Editing an antibody Fv against a Flavobacterium DUF4829 protein

The target is a DUF4829 domain-containing protein from Flavobacterium: MKYILITLLPILILFSSCKDQTKNNHFDITPEKIDFEKEIMNDIFLKIVDTVSFKQMYLPSPKHTEKSTEAQDTIKRVIMVDSVYAVDNELINQLEEFYDTKITLPNNKPGYKFDYKIYSENKTYNFIEASEAKLDSIWNVNPNNVNGIIYFSRIQFDDNIKFGALSVGFGAGPKAGRGFIIFIKLKNNKWVIDKVTSIWVS

The starting Fv, numbered sequentially along each chain: VH: QVQLVQSGSELKKPGASVKVSCKASGYHLHHRPMHWVRQAPGQGLEWMGWIFLLSLGITYADDFKGRFVFSLDTSVSTAYLQISSLKAEDTAVYYCARSSHFPMAFLYWGQGTLVTVSS VL: DIVMTQSPLSLPVTPGEPASISCKSSQSFLSEDGVKYFLAWYLQKPGQSPQLLIYWDSKRYSGVPDRFSGSGSGTDFTLKISRVEAEDVGVYYCKQDGKENAFGQGTKLEIK

All structures and effects on binding described here come from computation, not experiment.

What does heavy-chain Ser55Leu/Pro103Ser do? Ser55 grazes the target around Gly171, and Pro103 brushes target Ile199.

Prediction: The candidate ranks better and becomes the incumbent. Leu55 nestles against target Ile149, Tyr151, Phe170, Gly171 and Trp200, while Ser103 makes little contact. Covering this hydrophobic patch probably helps, though neither edit is tested alone.

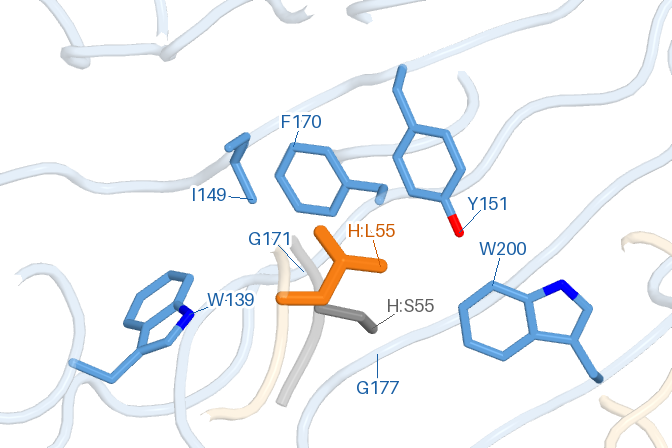
Heavy-chain Ser55Leu, old side chain gray and new orange, with target Ile149, Tyr151 and Trp200 in blue. Dashes in these pictures mark polar contacts in a single prediction; the text goes by what most predictions agree on, which may be fewer bonds.

How does heavy-chain His101Phe with light-chain Gly34Val fare? His101 rests against target Tyr85; Gly34 has no lasting contact.

Prediction: It ranks worse than the incumbent. Phe101 leaves Tyr85 for target Ser167, Val168 and Ile199, and Val34 finds no partner. These contacts do not explain the setback.

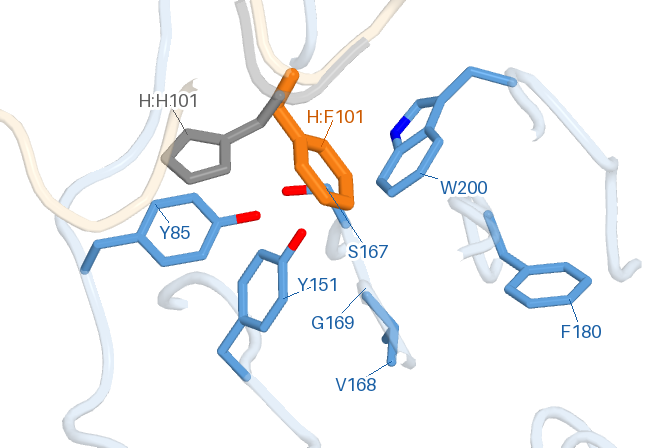
Heavy-chain His101Phe with target Tyr85, Ser167 and Val168.

What follows from heavy-chain His30Arg/Leu53Arg/Phe102Ile? His30 and Leu53 skim target Leu135, while Phe102 lies against target Glu90, Leu91, Ile181 and Ile199.

Prediction: The ranking is about level, so the incumbent stays. The arginines form salt bridges to target Asp82, Glu132 and Asp136, and Ile102 covers less ground. Water may offset much of the benefit of pairing these charges.

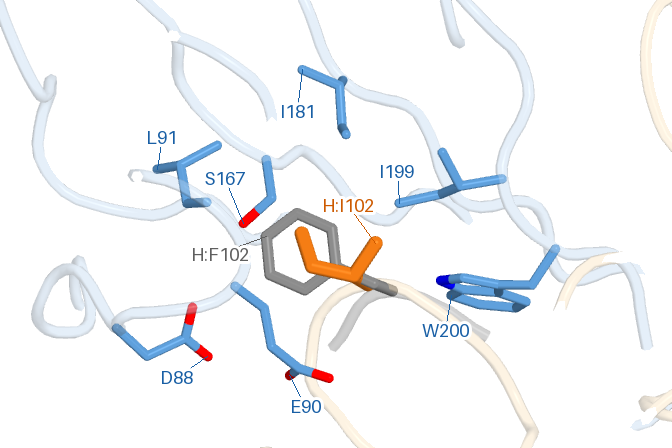
Heavy-chain Phe102Ile with target Glu90, Leu91 and Ile181.

And heavy-chain Leu53Arg/His101Phe? Leu53 sits loosely by target Leu135 and Asp136, and His101 meets target Tyr85.

Prediction: This pair comes out behind. Arg53 forms salt bridges with target Glu132 and Asp136, and Phe101 reaches target Tyr151 and Ser167 through Gly169. Heavy-chain His31 and Arg32 lose contacts, so the larger ring may disturb its neighbours in this setting.

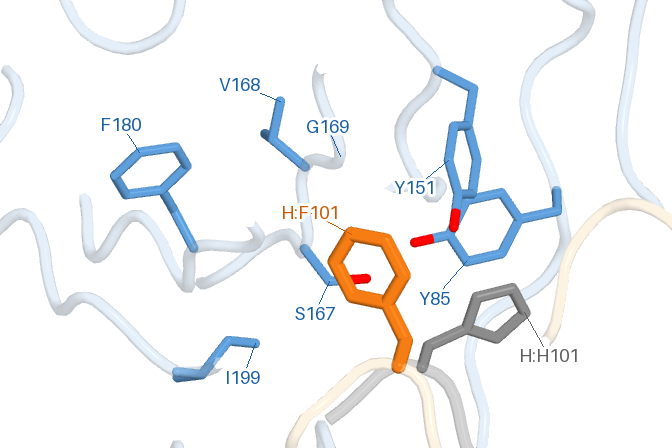
Heavy-chain His101Phe with target Tyr85, Tyr151 and Gly169.

What happens with light-chain Phe38Leu/Gly98Pro? Phe38 covers target Ile199, Trp200 and Val201; Gly98 lightly touches target Val201 and Ser202.

Prediction: The modelled interface deteriorates sharply. Leu38 only grazes Ile199, and Pro98 adds nothing. Losing the ring's broad face is a plausible cause, though proline could also strain its loop.

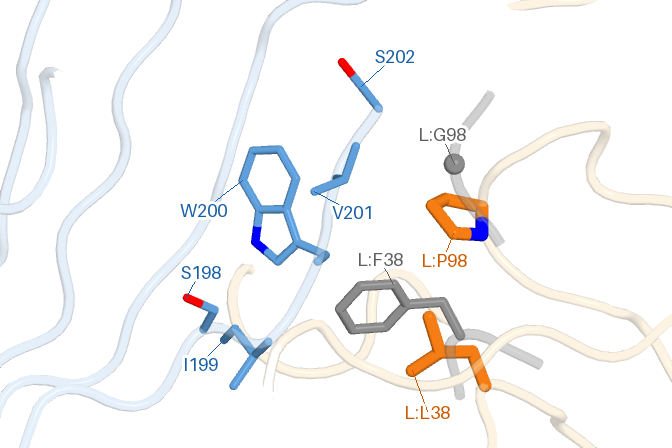
Light-chain Phe38Leu/Gly98Pro with target Ile199, Trp200 and Val201.

How about heavy-chain Gly57Asp with light-chain Ser31Ala/Gly98Ser? The old residues make only glancing contact, with target Trp139, Ser198 and Val201 respectively.

Prediction: The result is roughly a tie, and the edits are dropped. Asp57 gains a salt bridge to target Lys175, but heavy-chain His31, Leu54 and Leu55 each lose a contact, perhaps cancelling the gain.

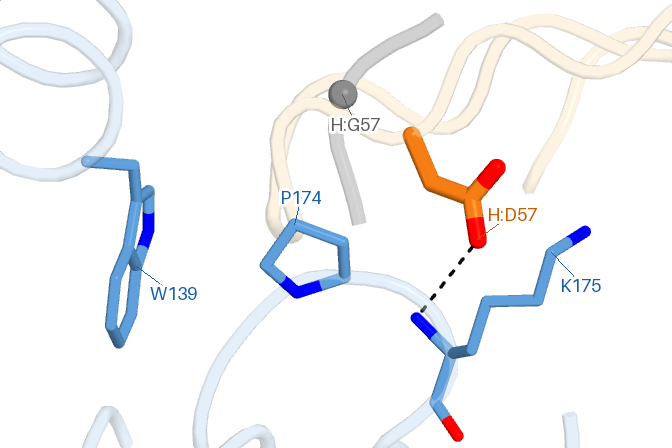
Heavy-chain Gly57Asp with target Trp139, Pro174 and Lys175.

Where does heavy-chain Leu54Met with light-chain Phe38Tyr land? Leu54 touches target Asp82, Leu135, Ile149 and Tyr151; Phe38 lies along target Ile199 through Val201.

Prediction: It ranks about the same, leaving the incumbent in place. Met54 retains only Asp82 and Ile149. Tyr38 keeps all three partners, suggesting that either aromatic ring suits this strand.

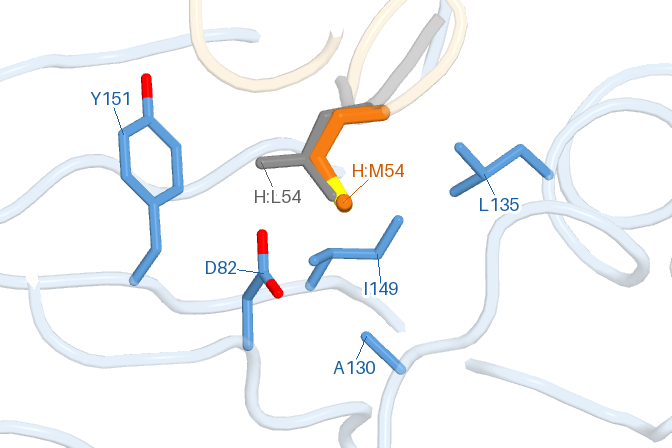
Heavy-chain Leu54Met with target Asp82, Leu135 and Ile149.

What comes of heavy-chain His31Gln/His101Phe/Phe102Ile? His31 contacts target Asp82, Tyr85 and Tyr151, His101 shares Tyr85, and Phe102 occupies the patch around target Leu91 and Ile181.

Prediction: The modelled interface improves, making this the incumbent. The binder shifts position, and Gln31 adds a hydrogen bond to the backbone of target Ser83. Phe101 settles against target Ser167, Val168, Gly169, Gly179 and Trp200, while Ile102 keeps Leu91 and Ile181. Glycines leave room for a ring to lie close to a strand. Since Phe101 appeared in two losing candidates, its fit may depend on the accompanying edits.

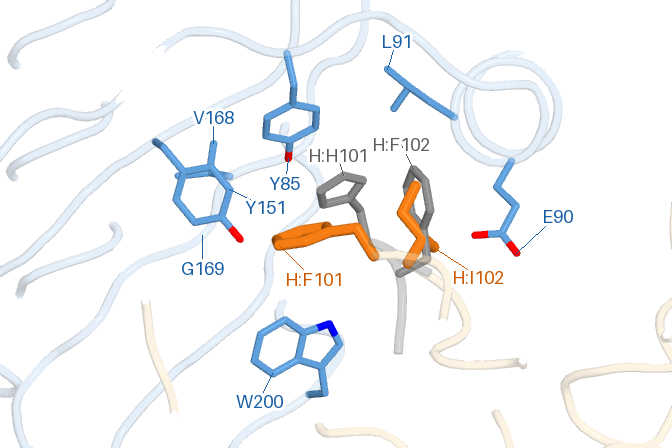
Heavy-chain His101Phe/Phe102Ile with target Leu91, Gly169 and Trp200.

What does heavy-chain Phe52Arg with light-chain Asp33Phe bring? Phe52 brushes target Tyr151; Asp33 touches target Thr197 and shares a backbone hydrogen bond with target Ser198.

Prediction: The candidate falls behind. Arg52 hydrogen-bonds to target Ser202 and Phe33 moves to target Arg178, but the binder shifts, and heavy-chain Gln31 and Leu55 lose Tyr151. Those losses may outweigh the gains.

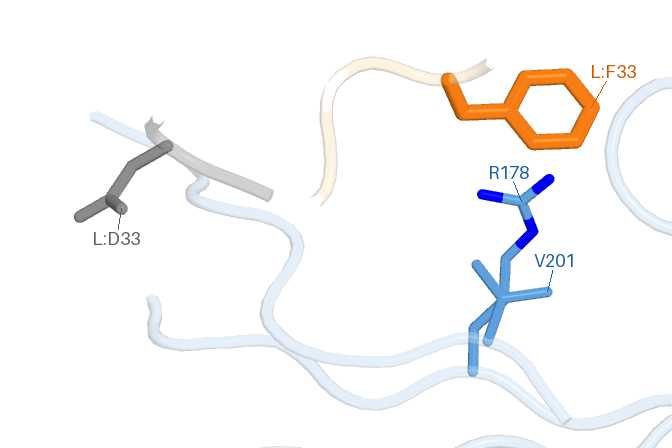
Light-chain Asp33Phe with target Arg178 and Val201, the old binder overlaid on the new pose.

How does heavy-chain Leu55Phe/Leu56Trp with light-chain Glu32Arg compare? Leu55 sits on the target's Ile149 and Tyr151 patch, Leu56 meets target Lys175 and Ser202, and Glu32 follows target Ser198 through Val201.

Prediction: It ranks worse. Both larger rings reach target Trp200, but light-chain positions 32 and 33 lose their backbone hydrogen bonds to that strand. Extra bulk seems a poor exchange for this pairing.

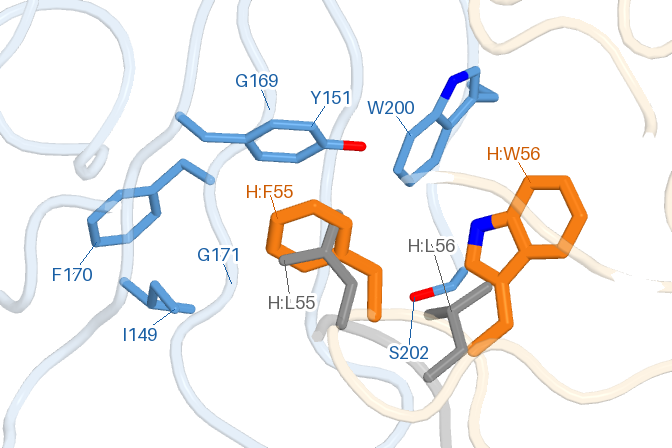
Heavy-chain Leu55Phe/Leu56Trp with target Tyr151, Trp200 and Ser202.

What about heavy-chain Leu56Gly with light-chain Asp33Glu? Leu56 leans on target Lys175 and Ser202, and Asp33 engages target Thr197 and Ser198.

Prediction: The ranking hardly moves, and the incumbent stands. Both new residues make only faint contact and the light-chain backbone pairing is lost, while heavy-chain Phe52 and Leu55 gain target Trp200. That pairing is apparently replaceable.

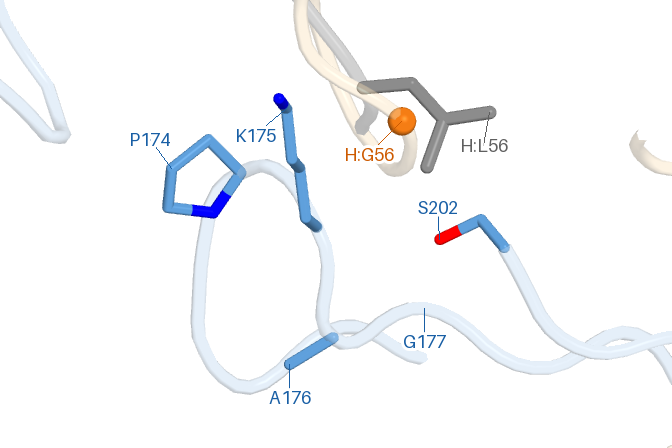
Heavy-chain Leu56Gly with target Lys175 and Ser202.

What is the effect of heavy-chain Ile58Leu/Ser100Leu with light-chain Ser31Leu? Ser100 hydrogen-bonds to target Glu90; Ile58 and Ser31 skim target Lys175 and Ile199 respectively.

Prediction: The modelled interface deteriorates. Leu100 touches Glu90 but has no hydroxyl to offer its carboxylate, and heavy-chain Gln31 loses target Tyr151. Either could contribute; the other two leucines remain peripheral.

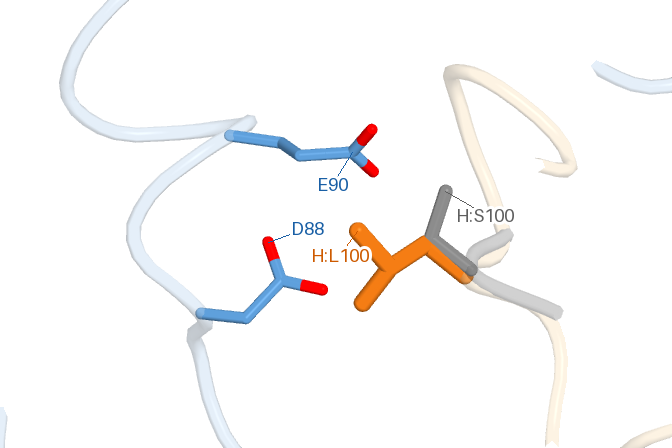
Heavy-chain Ser100Leu with target Asp88 and Glu90.

How does heavy-chain Leu56Tyr/Phe101Tyr/Ile102Val do? Leu56 touches target Lys175 and Ser202, Phe101 covers target Gly169 and Gly179, and Ile102 meets target Leu91 and Ile181.

Prediction: It comes out far behind. Tyr101 abandons the glycine patch for target Tyr85, Val102 loses Ile181, and Tyr56 makes only light contact. The patch may be unable to accommodate a buried hydroxyl.

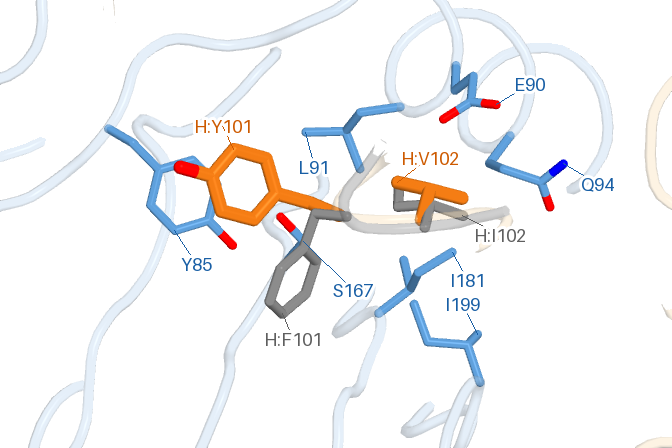
Heavy-chain Phe101Tyr/Ile102Val with target Tyr85, Leu91 and Ile181.

What results from heavy-chain Phe101Tyr with light-chain Phe38Val? Phe101 rests on target Ser167 through Gly169, and Phe38 on target Ile199 and Trp200.

Prediction: This candidate ranks far worse. Tyr101 again moves away, to target Tyr85 and Tyr151, and Val38 has no stable contact. Both changes echo earlier large setbacks, though their shares cannot be separated.

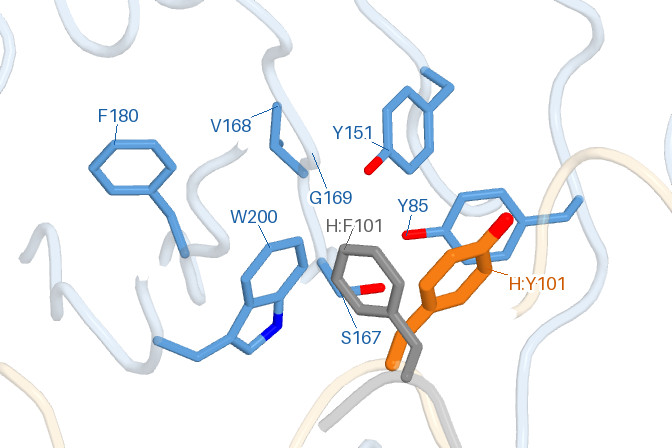
Heavy-chain Phe101Tyr with target Tyr85, Tyr151 and Gly169.

The best design overall carries heavy-chain His31Gln/Ser55Leu/His101Phe/Phe102Ile/Pro103Ser and an unchanged light chain. It ranks far better than the start, with a confidently predicted interface.

Its sequence: VH: QVQLVQSGSELKKPGASVKVSCKASGYHLHQRPMHWVRQAPGQGLEWMGWIFLLLLGITYADDFKGRFVFSLDTSVSTAYLQISSLKAEDTAVYYCARSSFISMAFLYWGQGTLVTVSS VL: DIVMTQSPLSLPVTPGEPASISCKSSQSFLSEDGVKYFLAWYLQKPGQSPQLLIYWDSKRYSGVPDRFSGSGSGTDFTLKISRVEAEDVGVYYCKQDGKENAFGQGTKLEIK

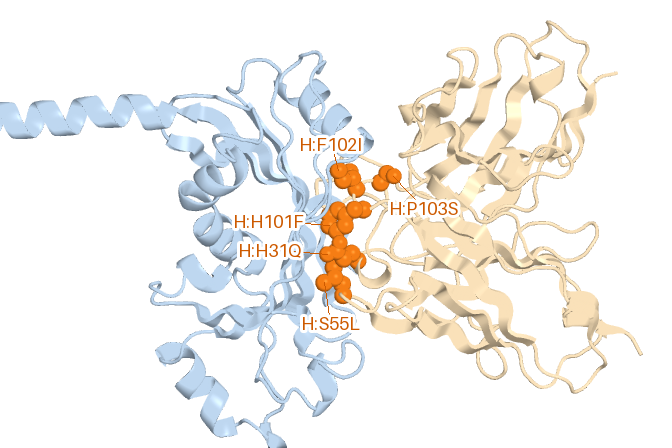
The final complex, target pale blue and binder pale orange, with side chains that differ from the start as orange spheres.

The predictions favor well-fitted hydrophobic side chains over this target's strands, although every lesson comes from combined edits. On the heavy chain, that means leucines at 54 and 55 against target Ile149 and Tyr151, and Phe101 over target Gly169 and Gly179. Phe101 is favored in the company of heavy-chain Gln31, which hydrogen-bonds to target Asp82 and Ser83, and heavy-chain Ile102, beside target Leu91 and Ile181. Light-chain position 38 does best with phenylalanine or tyrosine against target Ile199 and Trp200.

The target's helical acids have polar partners in the favored model: heavy-chain Ser100 and Ser103 for Glu90, and light-chain Lys59 for Glu97. The predictions discourage tyrosine at heavy-chain 101, leucine at heavy-chain 100 and smaller aliphatic residues at light-chain 38, and they show no net gain for candidates that add peripheral salt bridges.